# Reading a basic, greasy surface: a minibinder against Gll3358

The target is Gll3358, a protein from Gloeobacter. The site considered here poses a mixed chemical problem. Leucines, a phenylalanine, an isoleucine and a proline offer greasy surface that a binder can cover, but arginines and lysines are scattered among them. A good partner must bury the first group without placing the wrong charge beside the second. The binder is a 94-residue minibinder made of four helices.

Target sequence: MENSADRPDAGRGLCGLKIRGFVEIIERLLDKEAPQPDGEGRRVYEGKPYRVEKGQDQLKVWSQGRLVLELAGDELRTSHLTPRDLLEIGRIEARLKREQ

Starting binder sequence: SEEELAEILREQRKFARYMAEENVREAAEESPISPENARKYTDMLADFRFKTLKAMQEGKSMDDRERELEKLERELRSDPNPGAAQAVLNVMNR

Backbone model:
Amino acid sequence: MENSADRPDAGRGLCGLKIRGFVEIIERLLDKEAPQPDGEGRRVYEGKPYRVEKGQDQLKVWSQGRLVLELAGDELRTSHLTPRDLLEIGRIEARLKREQ
Amino acid sequence: SEEELAEILREQRKFARYMAEENVREAAEESPISPENARKYTDMLADFRFKTLKAMQEGKSMDDRERELEKLERELRSDPNPGAAQAVLNVMNR
């Protein structure tokens, strides 16, 4: 059973491109800052502005204690990204490029 | 292909609008927003989101992107409906 009223069509067109860009940068951040899983098989980054948890088949991103992105496999469950978040992820990308 | 790019751009505009609508709905929880103002603010936010995605794809500098956000904030701060516009500003910056 689906609840389509609150969820965009994940992996399609704009949703797929915009989420992939954000997620790709988040995953590069994890690869650099938390390359090894913990004892529960999760990679956790706790920084600013984001806290990130990545498990085997899920990704969660928080900003200021608020869940702003959740993927379960390829399914987008939650997205509350704001205009400020688009700038913040760009700053993270610029930092990662400098540190390469 | 050109057809794939055009479809991607159409979907980008749809998603930008969807996200802008969510932001305005959240703002409406803080301050009443008329349907006319909700449409206006949604258009402004959707336009910003679409432009930002294109700027990222084109490799434009962070300074350029920050200027666009500052422009959007100035437009909202000068809006005739300061309570509603402030609610939108608050949500934008969460």

All the structures were computed, and each verdict on binding is a prediction derived from a modelled interface, not a laboratory measurement.

In the starting model, helix 1 of the binder ran along the target's N-terminal loop and nearby strands. Helices 2 and 3 and the loop between them covered the target helix that begins near Pro83, and helix 4 touched the start of that helix. Each design below changed one binder residue in the parent, meaning the best design up to that point. A change was carried forward only if it improved on the parent.

## Helix 1 along the N-terminal loop and strands

The substitution p.Glu26Leu lay on helix 1, where the binder's Glu26 formed a salt bridge with the target's Arg66. The leucine design scored below the parent, which was kept. The model did not settle on a trustworthy position for Leu26, so its new contacts cannot be read. A likely reason is that leucine has no charge with which to answer an arginine.

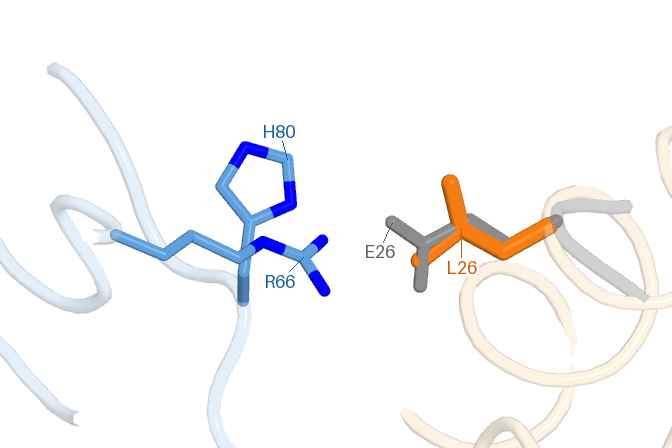
p.Glu26Leu, with the old side chain in gray, the new one in orange and the target's Arg66 and His80 in blue. Each close-up shows one of several predicted models, with close polar atoms joined by dashes; the description keeps to bonds found in a majority of the models.

Further up the same helix, p.Phe15Leu replaced an aromatic ring that rested against the target's Pro8, Cys15 and Ile19. Predicted affinity decreased, and Phe15 stayed in the parent. The placement of Leu15 was too uncertain to list contacts. Leucine is greasy but smaller and not aromatic, so it probably covered this patch less well.

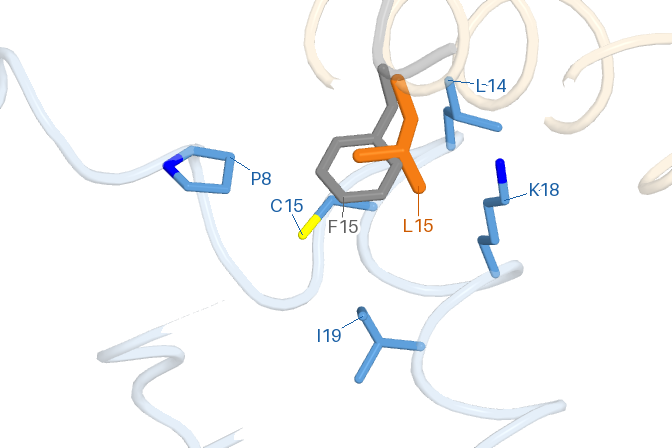
p.Phe15Leu, shown with the target's Pro8, Leu14, Cys15, Lys18 and Ile19.

The next design, p.Phe15Thr, tested the same position with a small, partly polar side chain in place of the ring that met Pro8, Cys15 and Ile19. This too was expected to hurt binding, and the parent was unchanged. Again no reliable contacts emerged for the new residue. Both replacements lack the bulk and aromaticity of phenylalanine, which may be what they had in common.

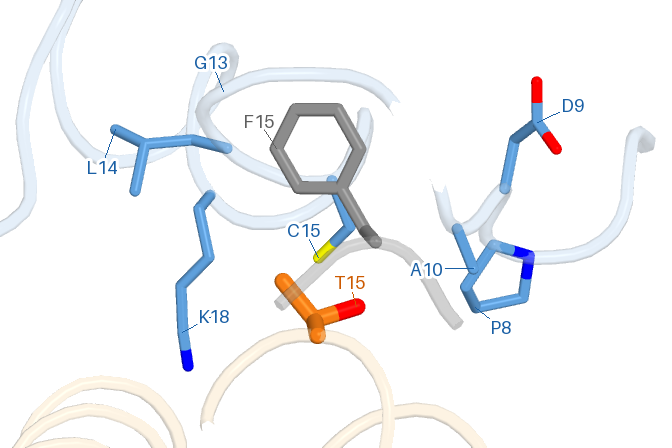
p.Phe15Thr, shown with the target's Pro8, Asp9, Ala10, Gly13, Leu14, Cys15 and Lys18.

## The connecting loop, mid-helix 1 and helix 4

In the loop between helices 2 and 3, p.Met62Leu altered a side chain that sat on the target's Leu87 and Gly90. The modelled interaction got weaker, so Met62 remained. Leu62 had no dependable placement. Both residues are hydrophobic, and the contacts do not explain the loss; the difference in side-chain shape is one possibility.

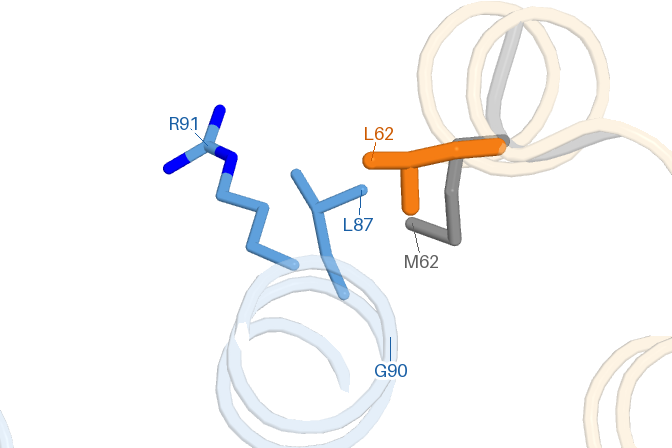
p.Met62Leu, shown with the target's Leu87, Gly90 and Arg91.

Back on helix 1, p.Met19Val shortened a side chain that lay against the target's Ser79 and Leu81. The design scored level with the parent, which therefore stood. The model gave no firm position for Val19. Valine is still hydrophobic, which may be enough here.

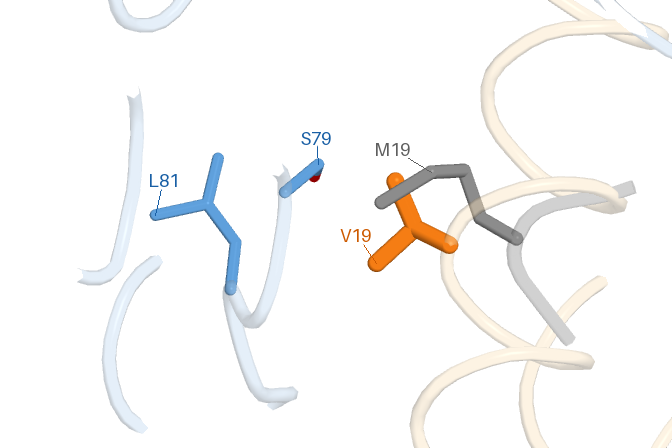
p.Met19Val, shown with the target's Ser79 and Leu81.

On helix 4, p.Met92Glu changed a residue with two roles. Its side chain covered the target's Pro83, while its backbone hydrogen-bonded to Thr82 and to the backbone of Arg84. Predicted affinity fell, and the methionine was retained. The contacts of Glu92 could not be assigned with confidence. A charged side chain is a poor substitute for a greasy one against proline, which plausibly accounts for the drop.

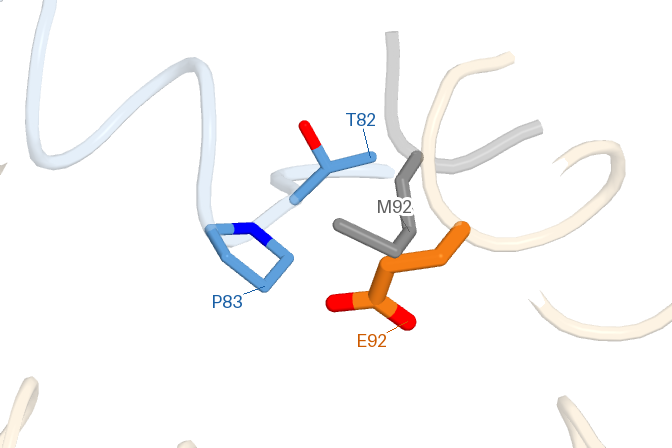
p.Met92Glu, shown with the target's Thr82 and Pro83.

## Helix 3 and its effect on helix 1

The substitution p.Arg65Met was made on helix 3, where the binder's Arg65 only grazed the target's Leu87 and Gly90. The modelled interaction became far stronger, and this design became the new parent. Met65 itself made just a slight contact with Leu87, but the whole binder shifted. Glu7 now formed a salt bridge with the target's Arg20, and Glu11 lay against Lys18 and hydrogen-bonded to the backbone of Arg20. In exchange, Phe15 lost Cys15, Glu26 lost its salt bridge with Arg66, and Met92 lost its backbone bond to Thr82. Removing a positive charge from beside an arginine-rich surface probably helped.

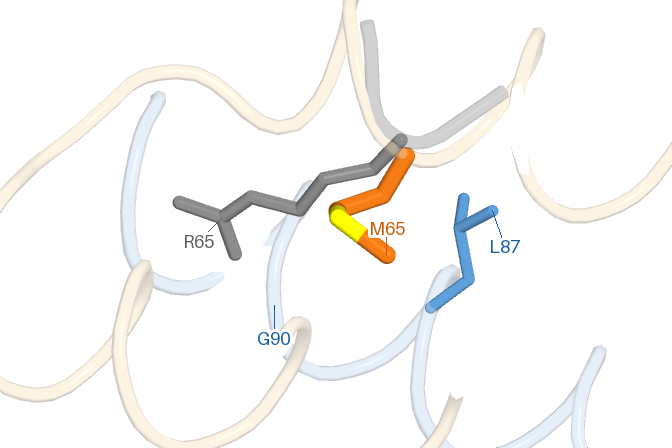
p.Arg65Met, shown with the target's Leu87 and Gly90.

In this new parent, the binder's Tyr18 on helix 1 covered the target's Leu14, Leu76 and Ser79. The design p.Tyr18Ile replaced it with a smaller, purely hydrophobic residue. It scored far below the parent and was dropped. Ile18 kept no steady contact with the target, the pose shifted, and the contacts of Glu7 and Glu11 with Arg20 and Lys18 disappeared, although Glu26 regained Arg66. Isoleucine was probably too small to fill the space of the aromatic ring.

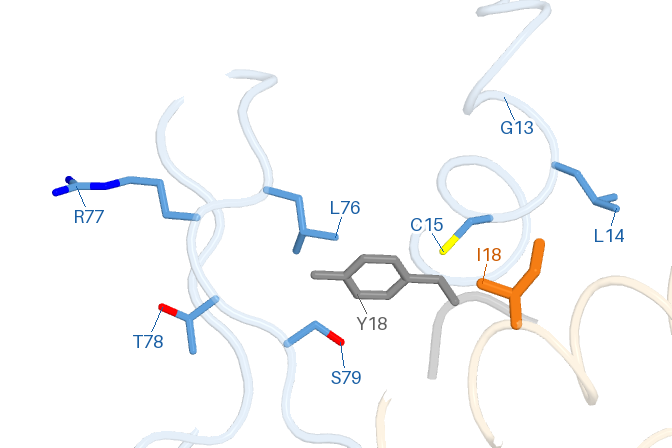
p.Tyr18Ile, shown with the target's Gly13, Leu14, Cys15, Leu76, Arg77, Thr78 and Ser79.

## Helix 2 and the start of helix 1

On helix 2, p.Gln57Glu turned a neutral side chain into an acidic one. Gln57 had lightly touched the target's Gly21, Phe22, Glu24 and Ile25. The change was expected to hurt badly, so the glutamine stayed. Glu57 held no steady contact, and elsewhere Glu11 lost Lys18 and Tyr18 lost Leu14. The target's own Glu24 is nearby, so repulsion between like charges is a reasonable inference.

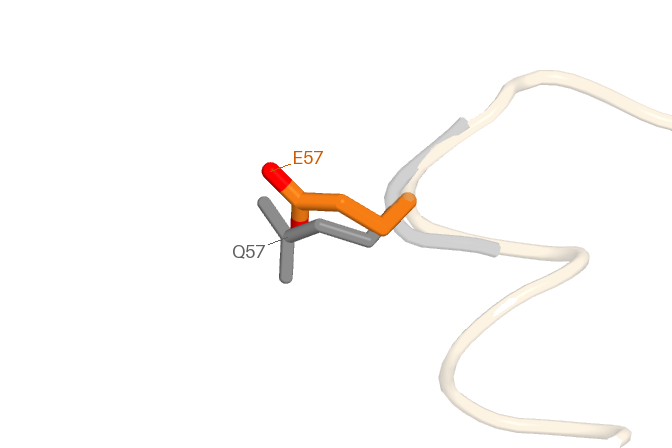
p.Gln57Glu, with no target residue close enough to be drawn.

Near the start of helix 1, p.Ile8Leu exchanged one hydrophobic residue for another of the same size. Ile8 had made only slight contact with the target's Gly21 and Glu24. Predicted affinity was essentially unchanged, and the parent was not replaced. Leu8 still brushed Gly21, and Met56 gained contact with Leu86. So conservative a swap at a lightly used position would be expected to matter little.

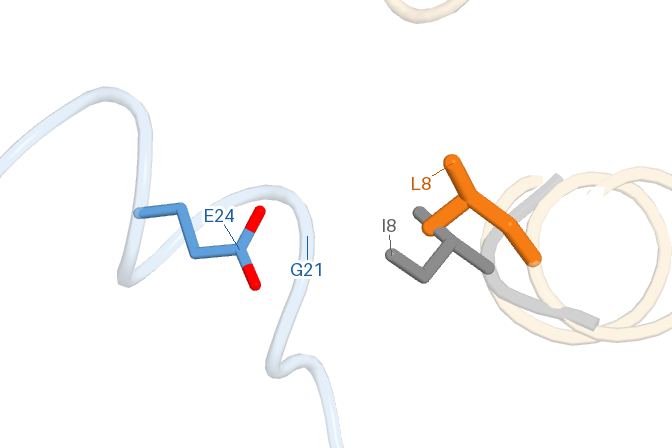
p.Ile8Leu, shown with the target's Gly21 and Glu24.

## The greasy centre and its polar edge

The substitution p.Leu69Phe enlarged a helix 3 side chain that rested on the target's Arg84 and Leu87. The modelled interaction got much weaker, and Leu69 was kept. Phe69 actually touched more of the target, adding Pro83 to the same two residues. Yet the pose shifted, and helix 1 gave up its contacts with Arg20 and Lys18. The larger ring may not have fitted without moving the binder.

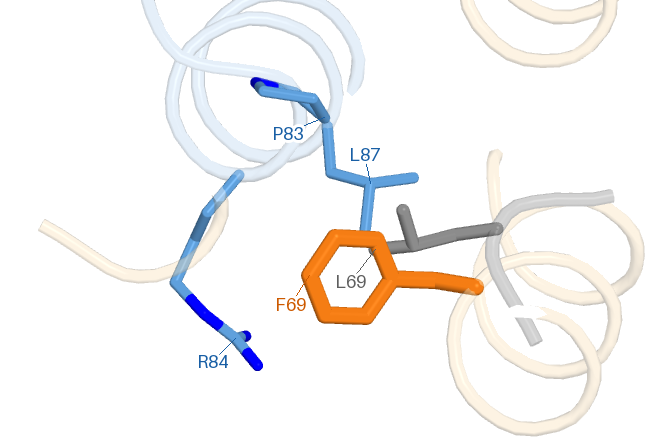
p.Leu69Phe, shown with the target's Pro83, Arg84 and Leu87.

On helix 2, p.Leu53Arg put a long, positively charged side chain where leucine had covered the target's Leu86. This design fell far short of the parent and was set aside. Arg53 made only a passing contact with Leu86, the binder moved, and the Glu7 and Glu11 contacts with Arg20 and Lys18 were lost. A charge is a poor match for a leucine, which is the likely cause.

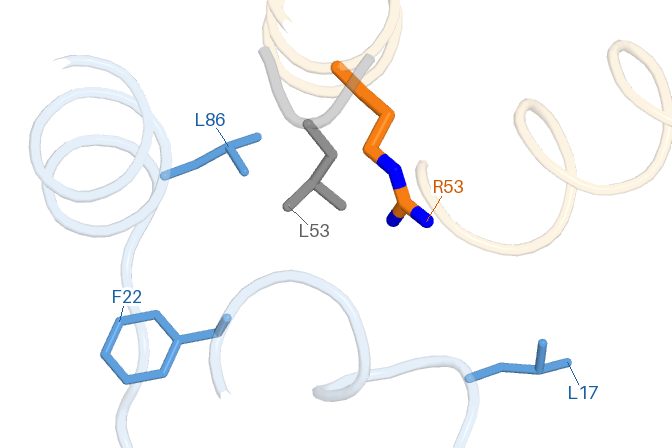
p.Leu53Arg, shown with the target's Leu17, Phe22 and Leu86.

On helix 1, p.Glu22Arg reversed the charge of a residue that had just reached the target's Ser79. Predicted affinity decreased sharply, leaving the parent in place. Arg22 did gain a hydrogen bond to the backbone of Ser79, so its local contact improved. Meanwhile Glu7 and Glu11 lost Arg20 and Lys18. An added positive charge facing a basic target may have cost more than the new bond returned.

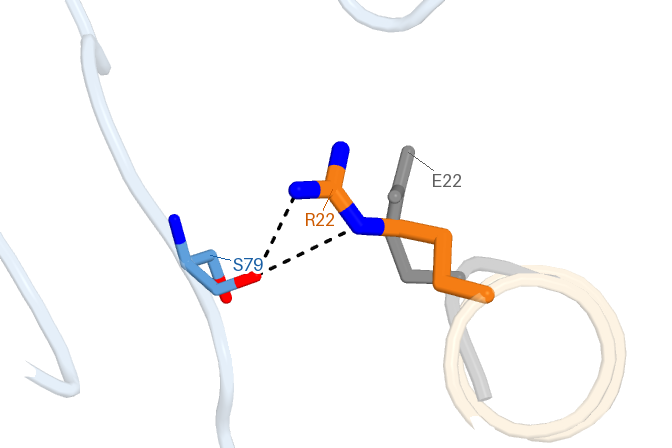
p.Glu22Arg, shown with the target's Ser79.

## Helices 3 and 2 across the Pro83 to Gly90 helix

On helix 3, p.Glu66Asn removed a negative charge. Glu66 had formed salt bridges with the target's Arg84 and Arg91, though it also sat near the like-charged Glu88. The design was expected to bind far less well, and Glu66 stayed. Asn66 had no reliable placement in the model. Asparagine is polar but uncharged, so it could not replace the salt bridges, and that probably outweighed any relief from Glu88.

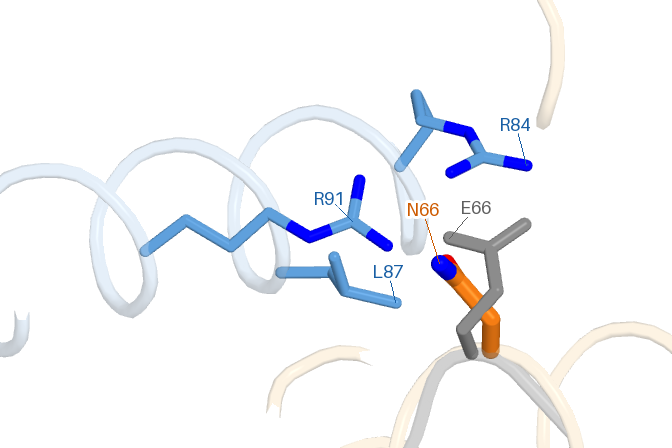
p.Glu66Asn, shown with the target's Arg84, Leu87 and Arg91.

On helix 2, p.Arg49Gln replaced a charged side chain with a neutral polar one. Arg49 had hydrogen-bonded to the backbone of the target's Leu81 and lain across Thr82, Pro83 and Leu86. The substitution scored above the parent and took its place. Gln49 hydrogen-bonded to the backbone of Thr82 instead and still covered Pro83 and Leu86. Nearby, Tyr18 exchanged Leu14 for Thr78, Asn23 reached Thr82, and Met56 exchanged Phe22 for Leu86. Keeping the polar contact while shedding a positive charge is a likely reason for the gain.

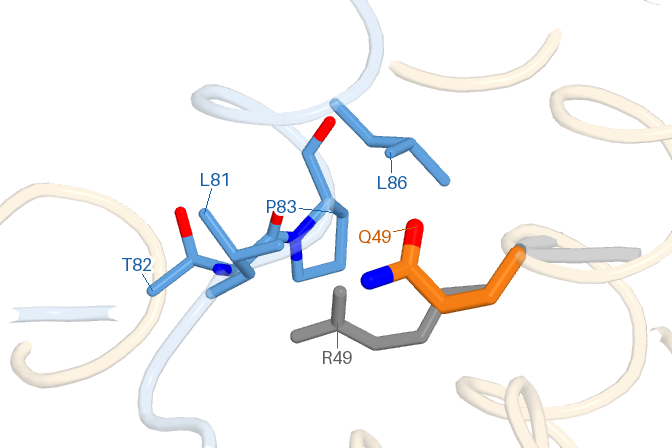
p.Arg49Gln, shown with the target's Leu81, Thr82, Pro83 and Leu86.

Also on helix 2, p.Met56Leu changed a side chain that sat against the target's Ile25, Leu86 and Gly90, while its backbone hydrogen-bonded to Arg28. The result was no clear change, and the parent remained. Leu56 kept Ile25, Gly90 and the backbone bond but lost Leu86, which Met19 now touched. One hydrophobic residue largely did the work of the other.

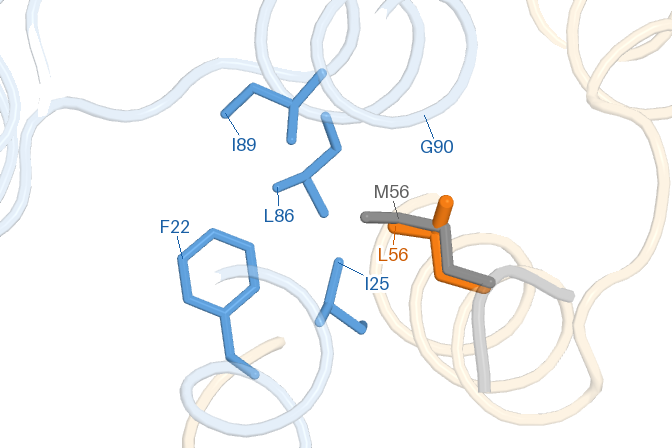
p.Met56Leu, shown with the target's Phe22, Ile25, Leu86, Ile89 and Gly90.

## The best design and what this target wants

The best design overall carried p.Arg65Met and p.Arg49Gln, and it was predicted to bind far better than the starting binder.

Final binder sequence: SEEELAEILREQRKFARYMAEENVREAAEESPISPENARKYTDMLADFQFKTLKAMQEGKSMDDMERELEKLERELRSDPNPGAAQAVLNVMNR

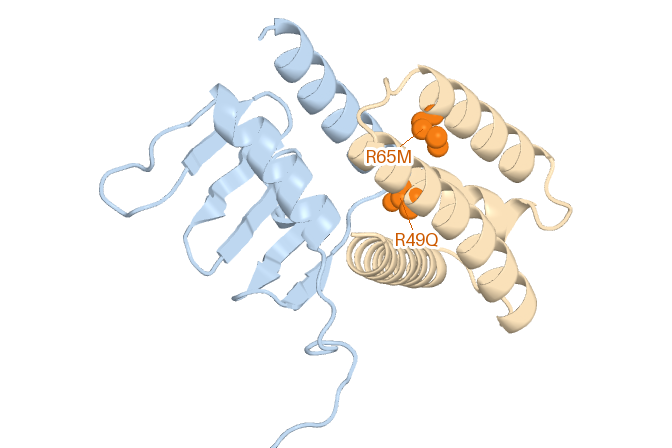
The whole final complex, with the target in pale blue, the binder in pale orange and the side chains that differ from the start as orange spheres.

The predictions favored a binder with a greasy centre and well-placed acids around it. On helix 1, position 15 favored phenylalanine over leucine or threonine, and position 18 favored tyrosine over isoleucine. Leu53 and Leu69 suited the middle of the interface, where neither an arginine at 53 nor a larger ring at 69 was tolerated. Methionine was preferred at 62 and 92, while positions 8, 19 and 56 accepted another hydrophobic residue at little predicted cost.

Acidic side chains were favored where they met the target's basic residues. Glu66 faced Arg91 in the final model, and Glu7 and Glu11 faced Arg20, though neither of those two was varied directly. Glu26 also mattered in the starting design, but it was not retested after the binder shifted. Acids did not help everywhere: glutamate was disfavored at 57, near the target's Glu24, and at 92, against Pro83.

The clearest thing to avoid was excess positive charge on the binder. Replacing arginine at 65 and 49 was predicted to help, and introducing it at 53 and 22 was predicted to hurt. Charge may not be the whole explanation, because several of these changes also moved the binder. That is a lesson in itself: a new local contact, such as those of Phe69 or Arg22, was no advantage when the rest of the interface lost its hold.